Nanobody design against a Planococcaceae DUF1797 family protein

The target is a DUF1797 family protein from Planococcaceae, possibly one domain of it: MQVDHIKAFLETMCEYNTTRINQVFTSEEGHSLSIRCLPDTRTFEITDSQTQEIRYNDSVEETAEYVIAFLASHNFSSNS

The starting nanobody, numbered sequentially rather than by an antibody scheme: EVQLVESGGGLVQPGGSLRLSCAASGRTSSILMVAWFRQAPGQEREFVAGIDSDYDNSLYADSVRGRFTNSRDNSKNTLYLQMNSLRAEDTAVYYCAAAVPRPYYYYGRAFEYAYWGQGTLVTVSS

Backbone model:
Amino acid sequence: MQVDHIKAFLETMCEYNTTRINQVFTSEEGHSLSIRCLPDTRTFEITDSQTQEIRYNDSVEETAEYVIAFLASHNFSSNS
Amino acid sequence: EVQLVESGGGLVQPGGSLRLSCAASGRTSSILMVAWFRQAPGQEREFVAGIDSDYDNSLYADSVRGRFTNSRDNSKNTLYLQMNSLRAEDTAVYYCAAAVPRPYYYYGRAFEYAYWGQGTLVTVSS
């Protein structure tokens, strides 16, 4: 998944946040992140669906990089 | 230039289904995402669903998740929106739009919805 495409999803979530947009990114192993942009902010709420841990980040770039790293770390486990 | 043409709207009863199509033509290689928006009379345009141009990742507004499904046929440059379990609140003109990279960086904005179709009317009424 290319970083520019992830950024487009994230920017759309914040720009059109009045409709509450939630995106789930799932690795090949079935690990997933659930992401939404908090209402009236540009802050992403990032929930790990397996651990229920929640992270907050208000940078589109940093959030996109986190998603890529998350998927890569779980896909590597699947491929080994 | 990119041209988008929506089709598939119509009158349907509550609980019914419709499938919308968005046909893209022209210089489509720069498109990052294609999305559906809708606008009811007197309301602001709202995001409904989007799909990545290169992958099968889709983004949905919470109000339609589980009822609406994006799909695409890259051989026809066509995006589909399958709408099931339709409700009166889904009544609107539906637009497809294409997101492309901005020609230069401006205050953290990497893309814009630069191309819009003319819209297709969906009416959900008993």
């Amino acid at each position: 998944m290319q970083v520019d495409h992830i950024k487009a999803f994230l920017e759309t979530m914040c720009e059109y946040n009045t409709t509450r947009i939630n995106q789930v990114f799932t690795s090949e192993e079935g690990h997933s992140l659930s992401i939404r942009c908090l209402p009236d902010t540009r802050t992403f709420e990032i929930t790990d669906s397996q651990t229920q841990e929640i992270r907050y980040n208000d940078s589109v770039e940093e959030t996109a990089e986190y998603v890529i790293a998350f998927l890569a770390s779980h896909n590597f486990s699947s491929n080994s | 230039e990119v041209q988008l043409v929506e089709s598939g709207g119509g009158l349907v009863q509550p609980g019914g289904s419709l499938r919308l199509s968005c046909a893209a033509s022209g210089r489509t290689s720069s498109i990052l995402m294609v999305a559906w928006f809708r606008q009811a009379p007197g309301q602001e345009r709202e995001f409904v669903a989007g799909i990545d141009s290169d992958y099968d990742n889709s983004l949905y507004a919470d109000s339609v998740r589980g009822r609406f499904t994006n799909s695409r046929d890259n051989s026809k440059n066509t995006l589909y929106l399958q709408m099931n379990s339709l409700r009166a609140e889904d009544t609107a003109v539906y637009y497809c739009a294409a997101a492309v990279p901005r020609p230069y960086y401006y205050y953290g904005r990497a893309f814009e919805y630069a191309y819009w179709g003319q819209g297709t009317l969906v009416t959900v009424s008993s």

All structures and binding effects here are inferred by computation, not observed in experiments.

The first mutant, Y55V+L59F, is predicted to be inconsequential, so the starting design remains the baseline (the best design so far). Both edits lie in CDR2. Val55 touches the target's Met1, as the tyrosine does. Phe59 keeps the leucine's contacts with target Phe9 and Gln23 but gives up Thr12, Met13 and Ile21. Those contacts may be worth little, or the two edits may offset each other.

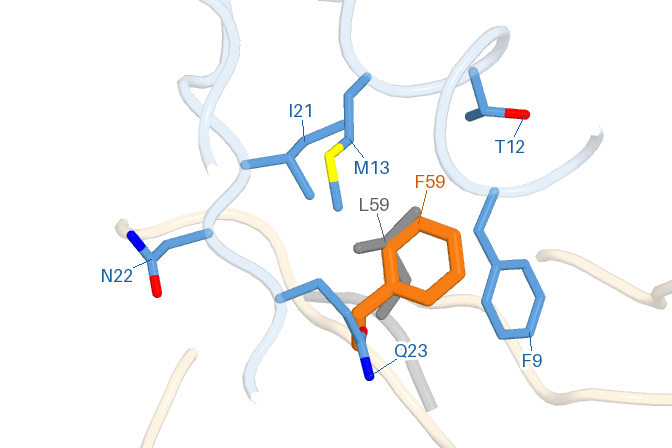
L59F beside target Phe9, Thr12, Met13, Ile21, Asn22 and Gln23, with the old side chain gray, the new one orange and target residues blue. In every panel, a dashed line is a polar contact in that particular model; the discussion ignores those that don't recur across predictions.

With F111L, binding would probably be compromised. In the baseline, Phe111 of CDR3 rests against Ala8 and Glu11 on the target's helix, while the mutant cannot be placed reliably on the target. Leucine is also hydrophobic, so the ring's broad, flat shape may be what matters.

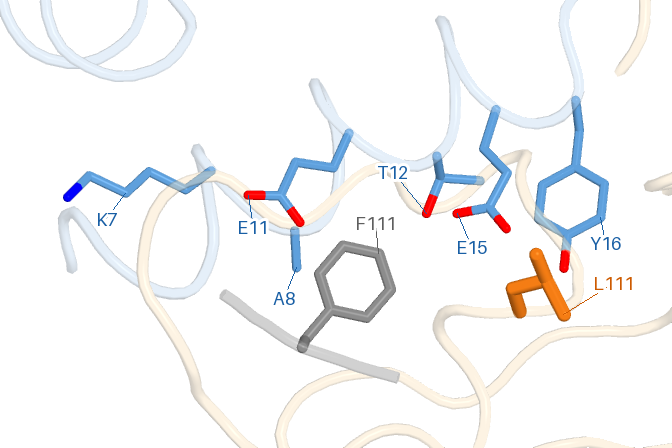
F111L laid onto the baseline pose, with target Lys7, Ala8, Glu11, Thr12, Glu15 and Tyr16.

When R109W+F111G is modeled, the complex is destabilized. In CDR3, Arg109 only grazes target Glu11, and Phe111 covers Ala8 and Glu11. The mutant has no dependable binding geometry. Removing the ring is a plausible cause, but so is losing a positive charge near a glutamate, and the pair cannot separate them.

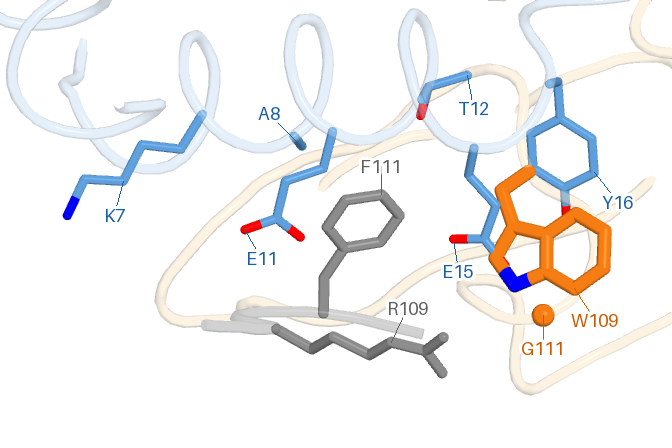
R109W+F111G laid onto the baseline pose, with target Lys7, Ala8, Glu11, Thr12, Glu15 and Tyr16.

The predicted verdict on D52G+S53W is neutral, and it is not kept. Asp52 in CDR2 hydrogen-bonds to target His5 and touches Phe9, whereas glycine merely brushes Phe9. Ser53 skims His5, and tryptophan finds no stable partner. The binder also loses its Leu32 backbone bond to His5 and its Met33 contact with Ala8, while Ala61 replaces Glu46 against Thr19. The contacts do not explain why these losses cost so little.

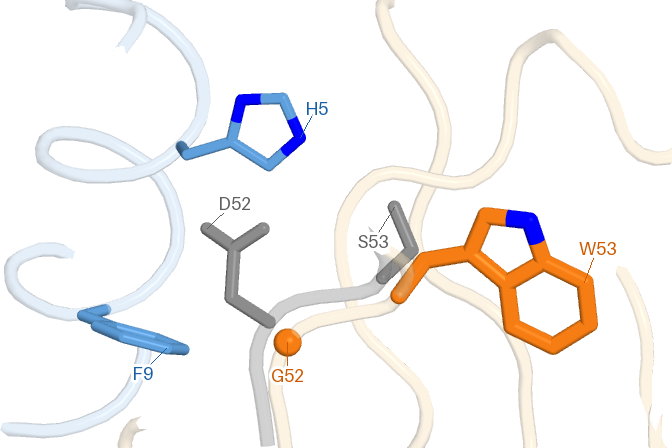
D52G+S53W beside target His5 and Phe9.

Making F111K would likely weaken binding. The CDR3 ring against target Ala8 and Glu11 is gone, and the mutant's position on the target is uncertain. Lysine could in principle pair with Glu11, but a flexible, charged chain seems a poor substitute for an aromatic face.

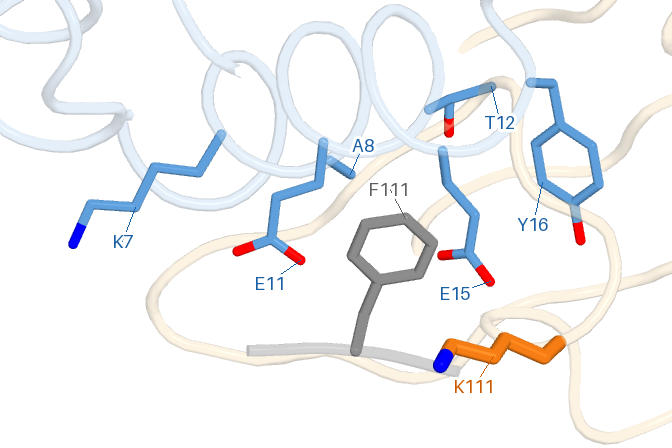
F111K laid onto the baseline pose, with target Lys7, Ala8, Glu11, Thr12, Glu15 and Tyr16.

Modeling L59G stabilizes the complex, and this mutant becomes the baseline. The CDR2 leucine's contacts with target Phe9, Thr12, Met13, Ile21 and Gln23 give way to a backbone hydrogen bond from Gly59 to Gln23. In the framework, Tyr60 now bonds backbone to backbone with target Asn22, the Phe47 backbone bonds to Thr19, and Ala61 meets Thr19. The leucine probably acts as a spacer, and removing it lets the binder's main chain lie along the target's strand. A side chain can touch many residues and still be in the way.

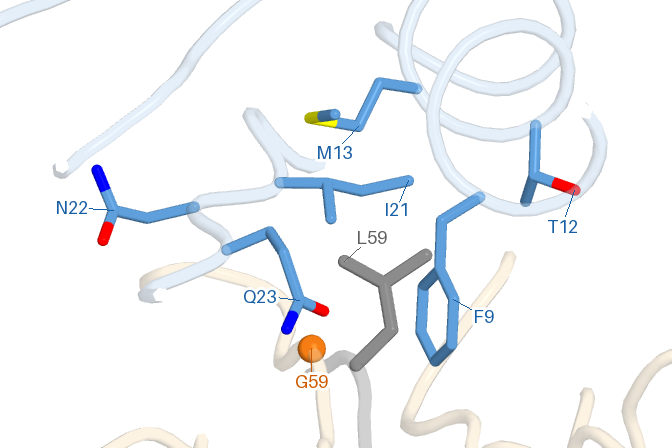
L59G beside target Phe9, Thr12, Met13, Ile21, Asn22 and Gln23.

L32G is predicted to be strongly detrimental. Leu32 in CDR1 lies over Asp4, His5 and Ala8 of the target's helix, and its backbone hydrogen-bonds to His5. With glycine, no credible arrangement of the complex emerges. The edit removes a nonpolar cover from the helix and may also loosen the loop.

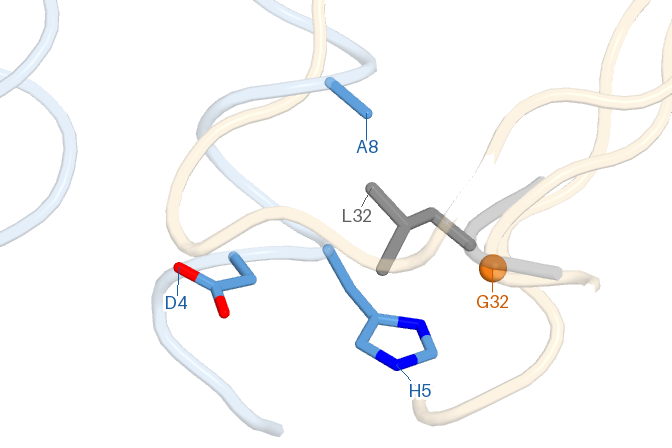
L32G laid onto the baseline pose, with target Asp4, His5 and Ala8.

If G59K were made, binding would probably be severely compromised. Gly59 bonds to target Gln23 through its backbone, but the lysine mutant does not settle into a reliable pose. This fits the spacer interpretation: a long side chain would hold the main chains apart again, this time with a charge near the target's nonpolar Phe9 and Ile21.

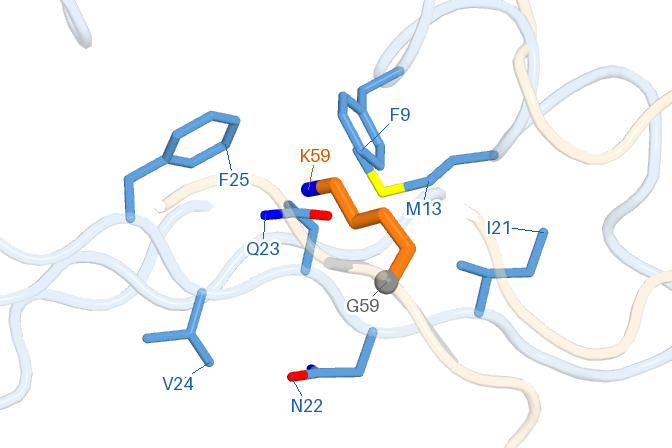
G59K laid onto the baseline pose, with target Phe9, Met13 and Ile21 through Phe25.

In the model of S58T+Y113F, the complex is more stable, and both edits join the baseline. In CDR2, Ser58's backbone bond to target Gln23 is replaced by light contacts between Thr58 and Phe9, Asn22, Gln23 and Val24. In CDR3, Phe113 stays against target Thr12 and Tyr16 but lacks the tyrosine's hydrogen bond to Thr12. Framework Arg65 gains contact with target Asn22. The hydroxyl at 113 appears dispensable, though the contacts do not clearly explain the gain and neither edit can be credited alone.

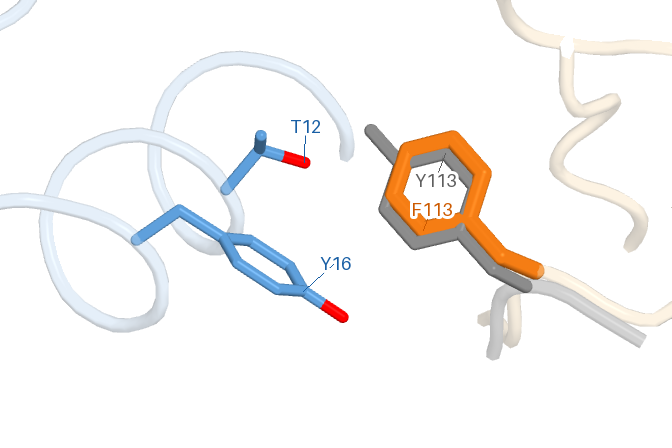
Y113F beside target Thr12 and Tyr16.

For T58I, the predicted verdict is detrimental. Isoleucine still brushes target Phe9 and Gln23, but no longer Asn22 or Val24. Further along CDR2, Asp52 loses its hydrogen bond to target His5, Asp54 its contact with His5, and Tyr55 its contact with Gln2. Replacing threonine's hydroxyl with a bulkier nonpolar branch may shift the whole loop.

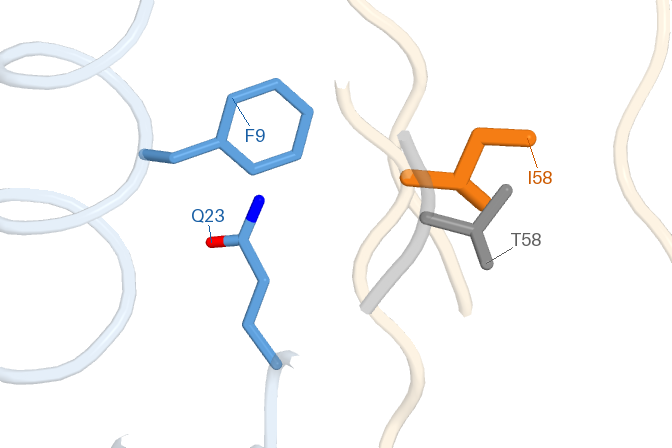
T58I beside target Phe9 and Gln23.

With A99K, binding would probably improve, and the edit is carried forward. Ala99 in CDR3 has no lasting contact with the target. Lysine reaches the helix, lies against Ala8, forms a salt bridge with Glu11, and hydrogen-bonds to Thr12 and the Ala8 backbone. Its length and charge seem well matched to this cluster of oxygen atoms. The binder's Phe111 also extends to target Asp4, while Ser53 and Asp54 take over hydrogen bonding to His5 from Asp52, which also leaves Phe9.

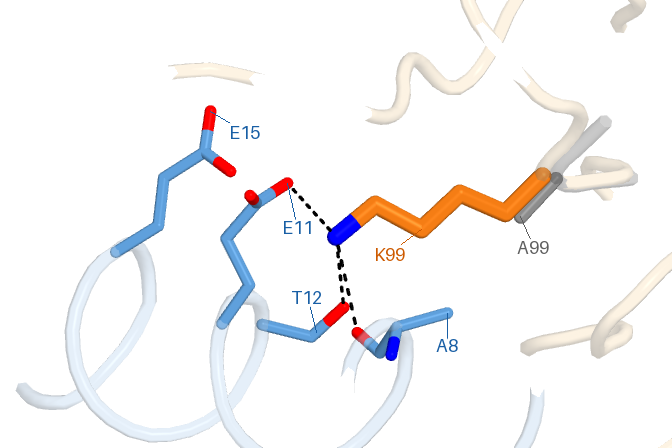
A99K beside target Ala8, Glu11, Thr12 and Glu15.

When G50A+Y55I is modeled, the complex is greatly destabilized. In CDR2, Ala50 presses against target Phe9, which glycine only skims, and Ile55 keeps the tyrosine's contact with Gln2 but not His5. The binder loses the Phe47 backbone bond to Thr19 and the Ser53 and Asp54 bonds to His5. New contacts from Met33 to Ala8, Asp52 to His5 and the Phe111 backbone to Glu11 do not compensate. The added methyl may push the binder away, or the missing ring may unsettle the loop; neither is tested alone.

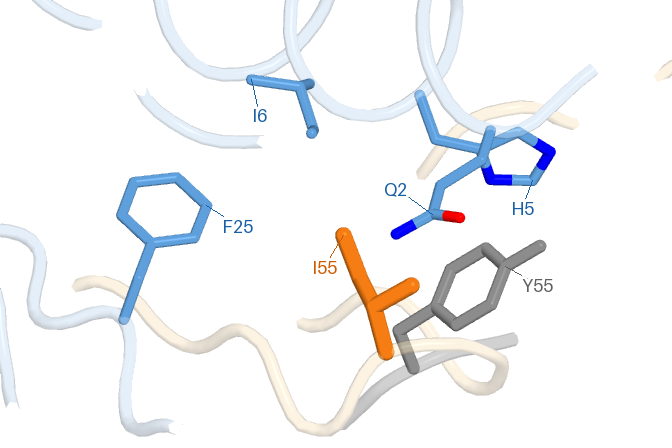
Y55I beside target Gln2, His5, Ile6 and Phe25.

G50R+F111V is judged highly detrimental to predicted binding. In the baseline, Gly50 sits just beside target Phe9, and Phe111 spans Asp4, Lys7, Ala8 and Glu11. The mutant yields no trustworthy placement. Arginine may crowd Phe9, and valine is probably too short to cover the helix, so either edit could be responsible.

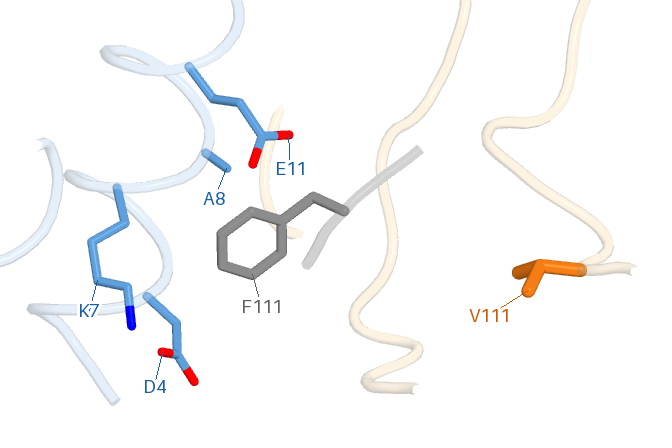
F111V laid onto the baseline pose, with target Asp4, Lys7, Ala8 and Glu11.

Introducing I51T would likely impair binding. Isoleucine and threonine at this CDR2 position both make only glancing contact with target Phe9, so the contacts offer no explanation. The nonpolar side chain may support the binder's own fold.

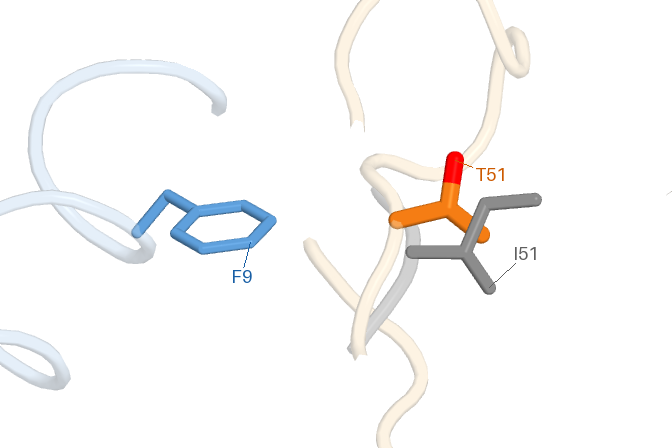
I51T beside target Phe9.

Modeled on the current baseline, L32G again destabilizes the complex, though less severely. Where the CDR1 leucine covers target Asp4, His5 and Ala8, glycine just brushes His5. The binder's Ser53 loses its hydrogen bond to His5 and Tyr55 its contact there, although the Phe111 backbone gains a bond to Glu11. Leu32 appears to help keep CDR2 seated around the histidine.

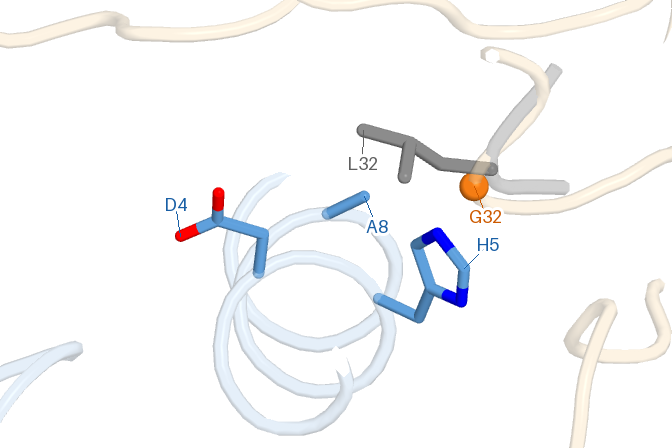
L32G beside target Asp4, His5 and Ala8.

L32V also receives a detrimental verdict in the prediction. Valine retains the leucine's contacts with target His5 and Ala8 but falls short of Asp4, and the binder's Ser53 and Tyr55 again lose their hold on His5. Nonpolar character alone seems insufficient without leucine's reach.

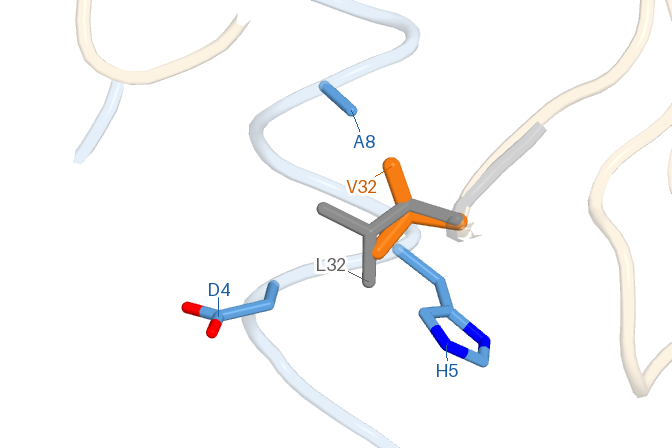
L32V beside target Asp4, His5 and Ala8.

The best design overall carries S58T+L59G+A99K+Y113F. It is predicted to bind far better than the starting nanobody, with moderate confidence in the modeled interface.

Its sequence: EVQLVESGGGLVQPGGSLRLSCAASGRTSSILMVAWFRQAPGQEREFVAGIDSDYDNTGYADSVRGRFTNSRDNSKNTLYLQMNSLRAEDTAVYYCAAKVPRPYYYYGRAFEFAYWGQGTLVTVSS

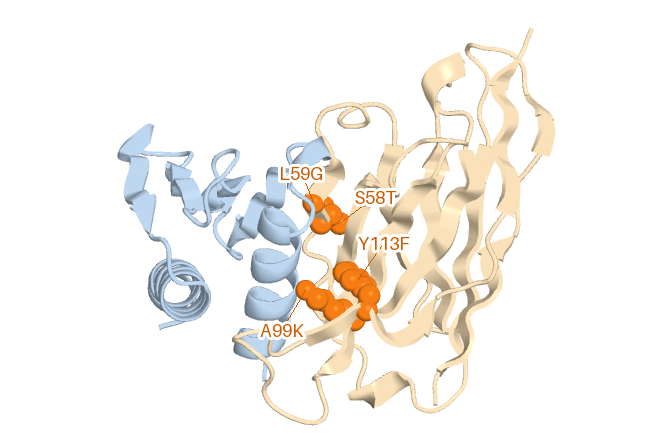
The final complex, with the target pale blue, the binder pale orange and side chains that differ from the start as orange spheres.

The predictions favor a binder that covers the target's helix while bringing its own backbone close to the neighboring strand. On the helix, they favor a long nonpolar leucine at 32 over target Asp4, His5 and Ala8, an aromatic ring at 111 across Asp4, Lys7, Ala8 and Glu11, and a lysine at 99 reaching Glu11 and Thr12. The binder's Arg109 adds a salt bridge to target Glu15, and its polar Ser53 and Asp54 bond to His5, though none of these is tested alone. Aromatic residues at binder positions 37, 47 and 113 surround target Tyr16, and 113 needs no hydroxyl in the best design.

Along the strand, the models favor glycine at 59, which appears to let the binder's Tyr60 pair its backbone with target Asn22, alongside Asp62's bonds to Thr19 and Arg20. They prefer threonine to isoleucine at 58, and isoleucine to threonine at 51. They disfavor shortening Leu32, replacing the ring of Phe111 and putting bulk back at 59. Gly50 is also best left alone, although that evidence comes only from paired edits.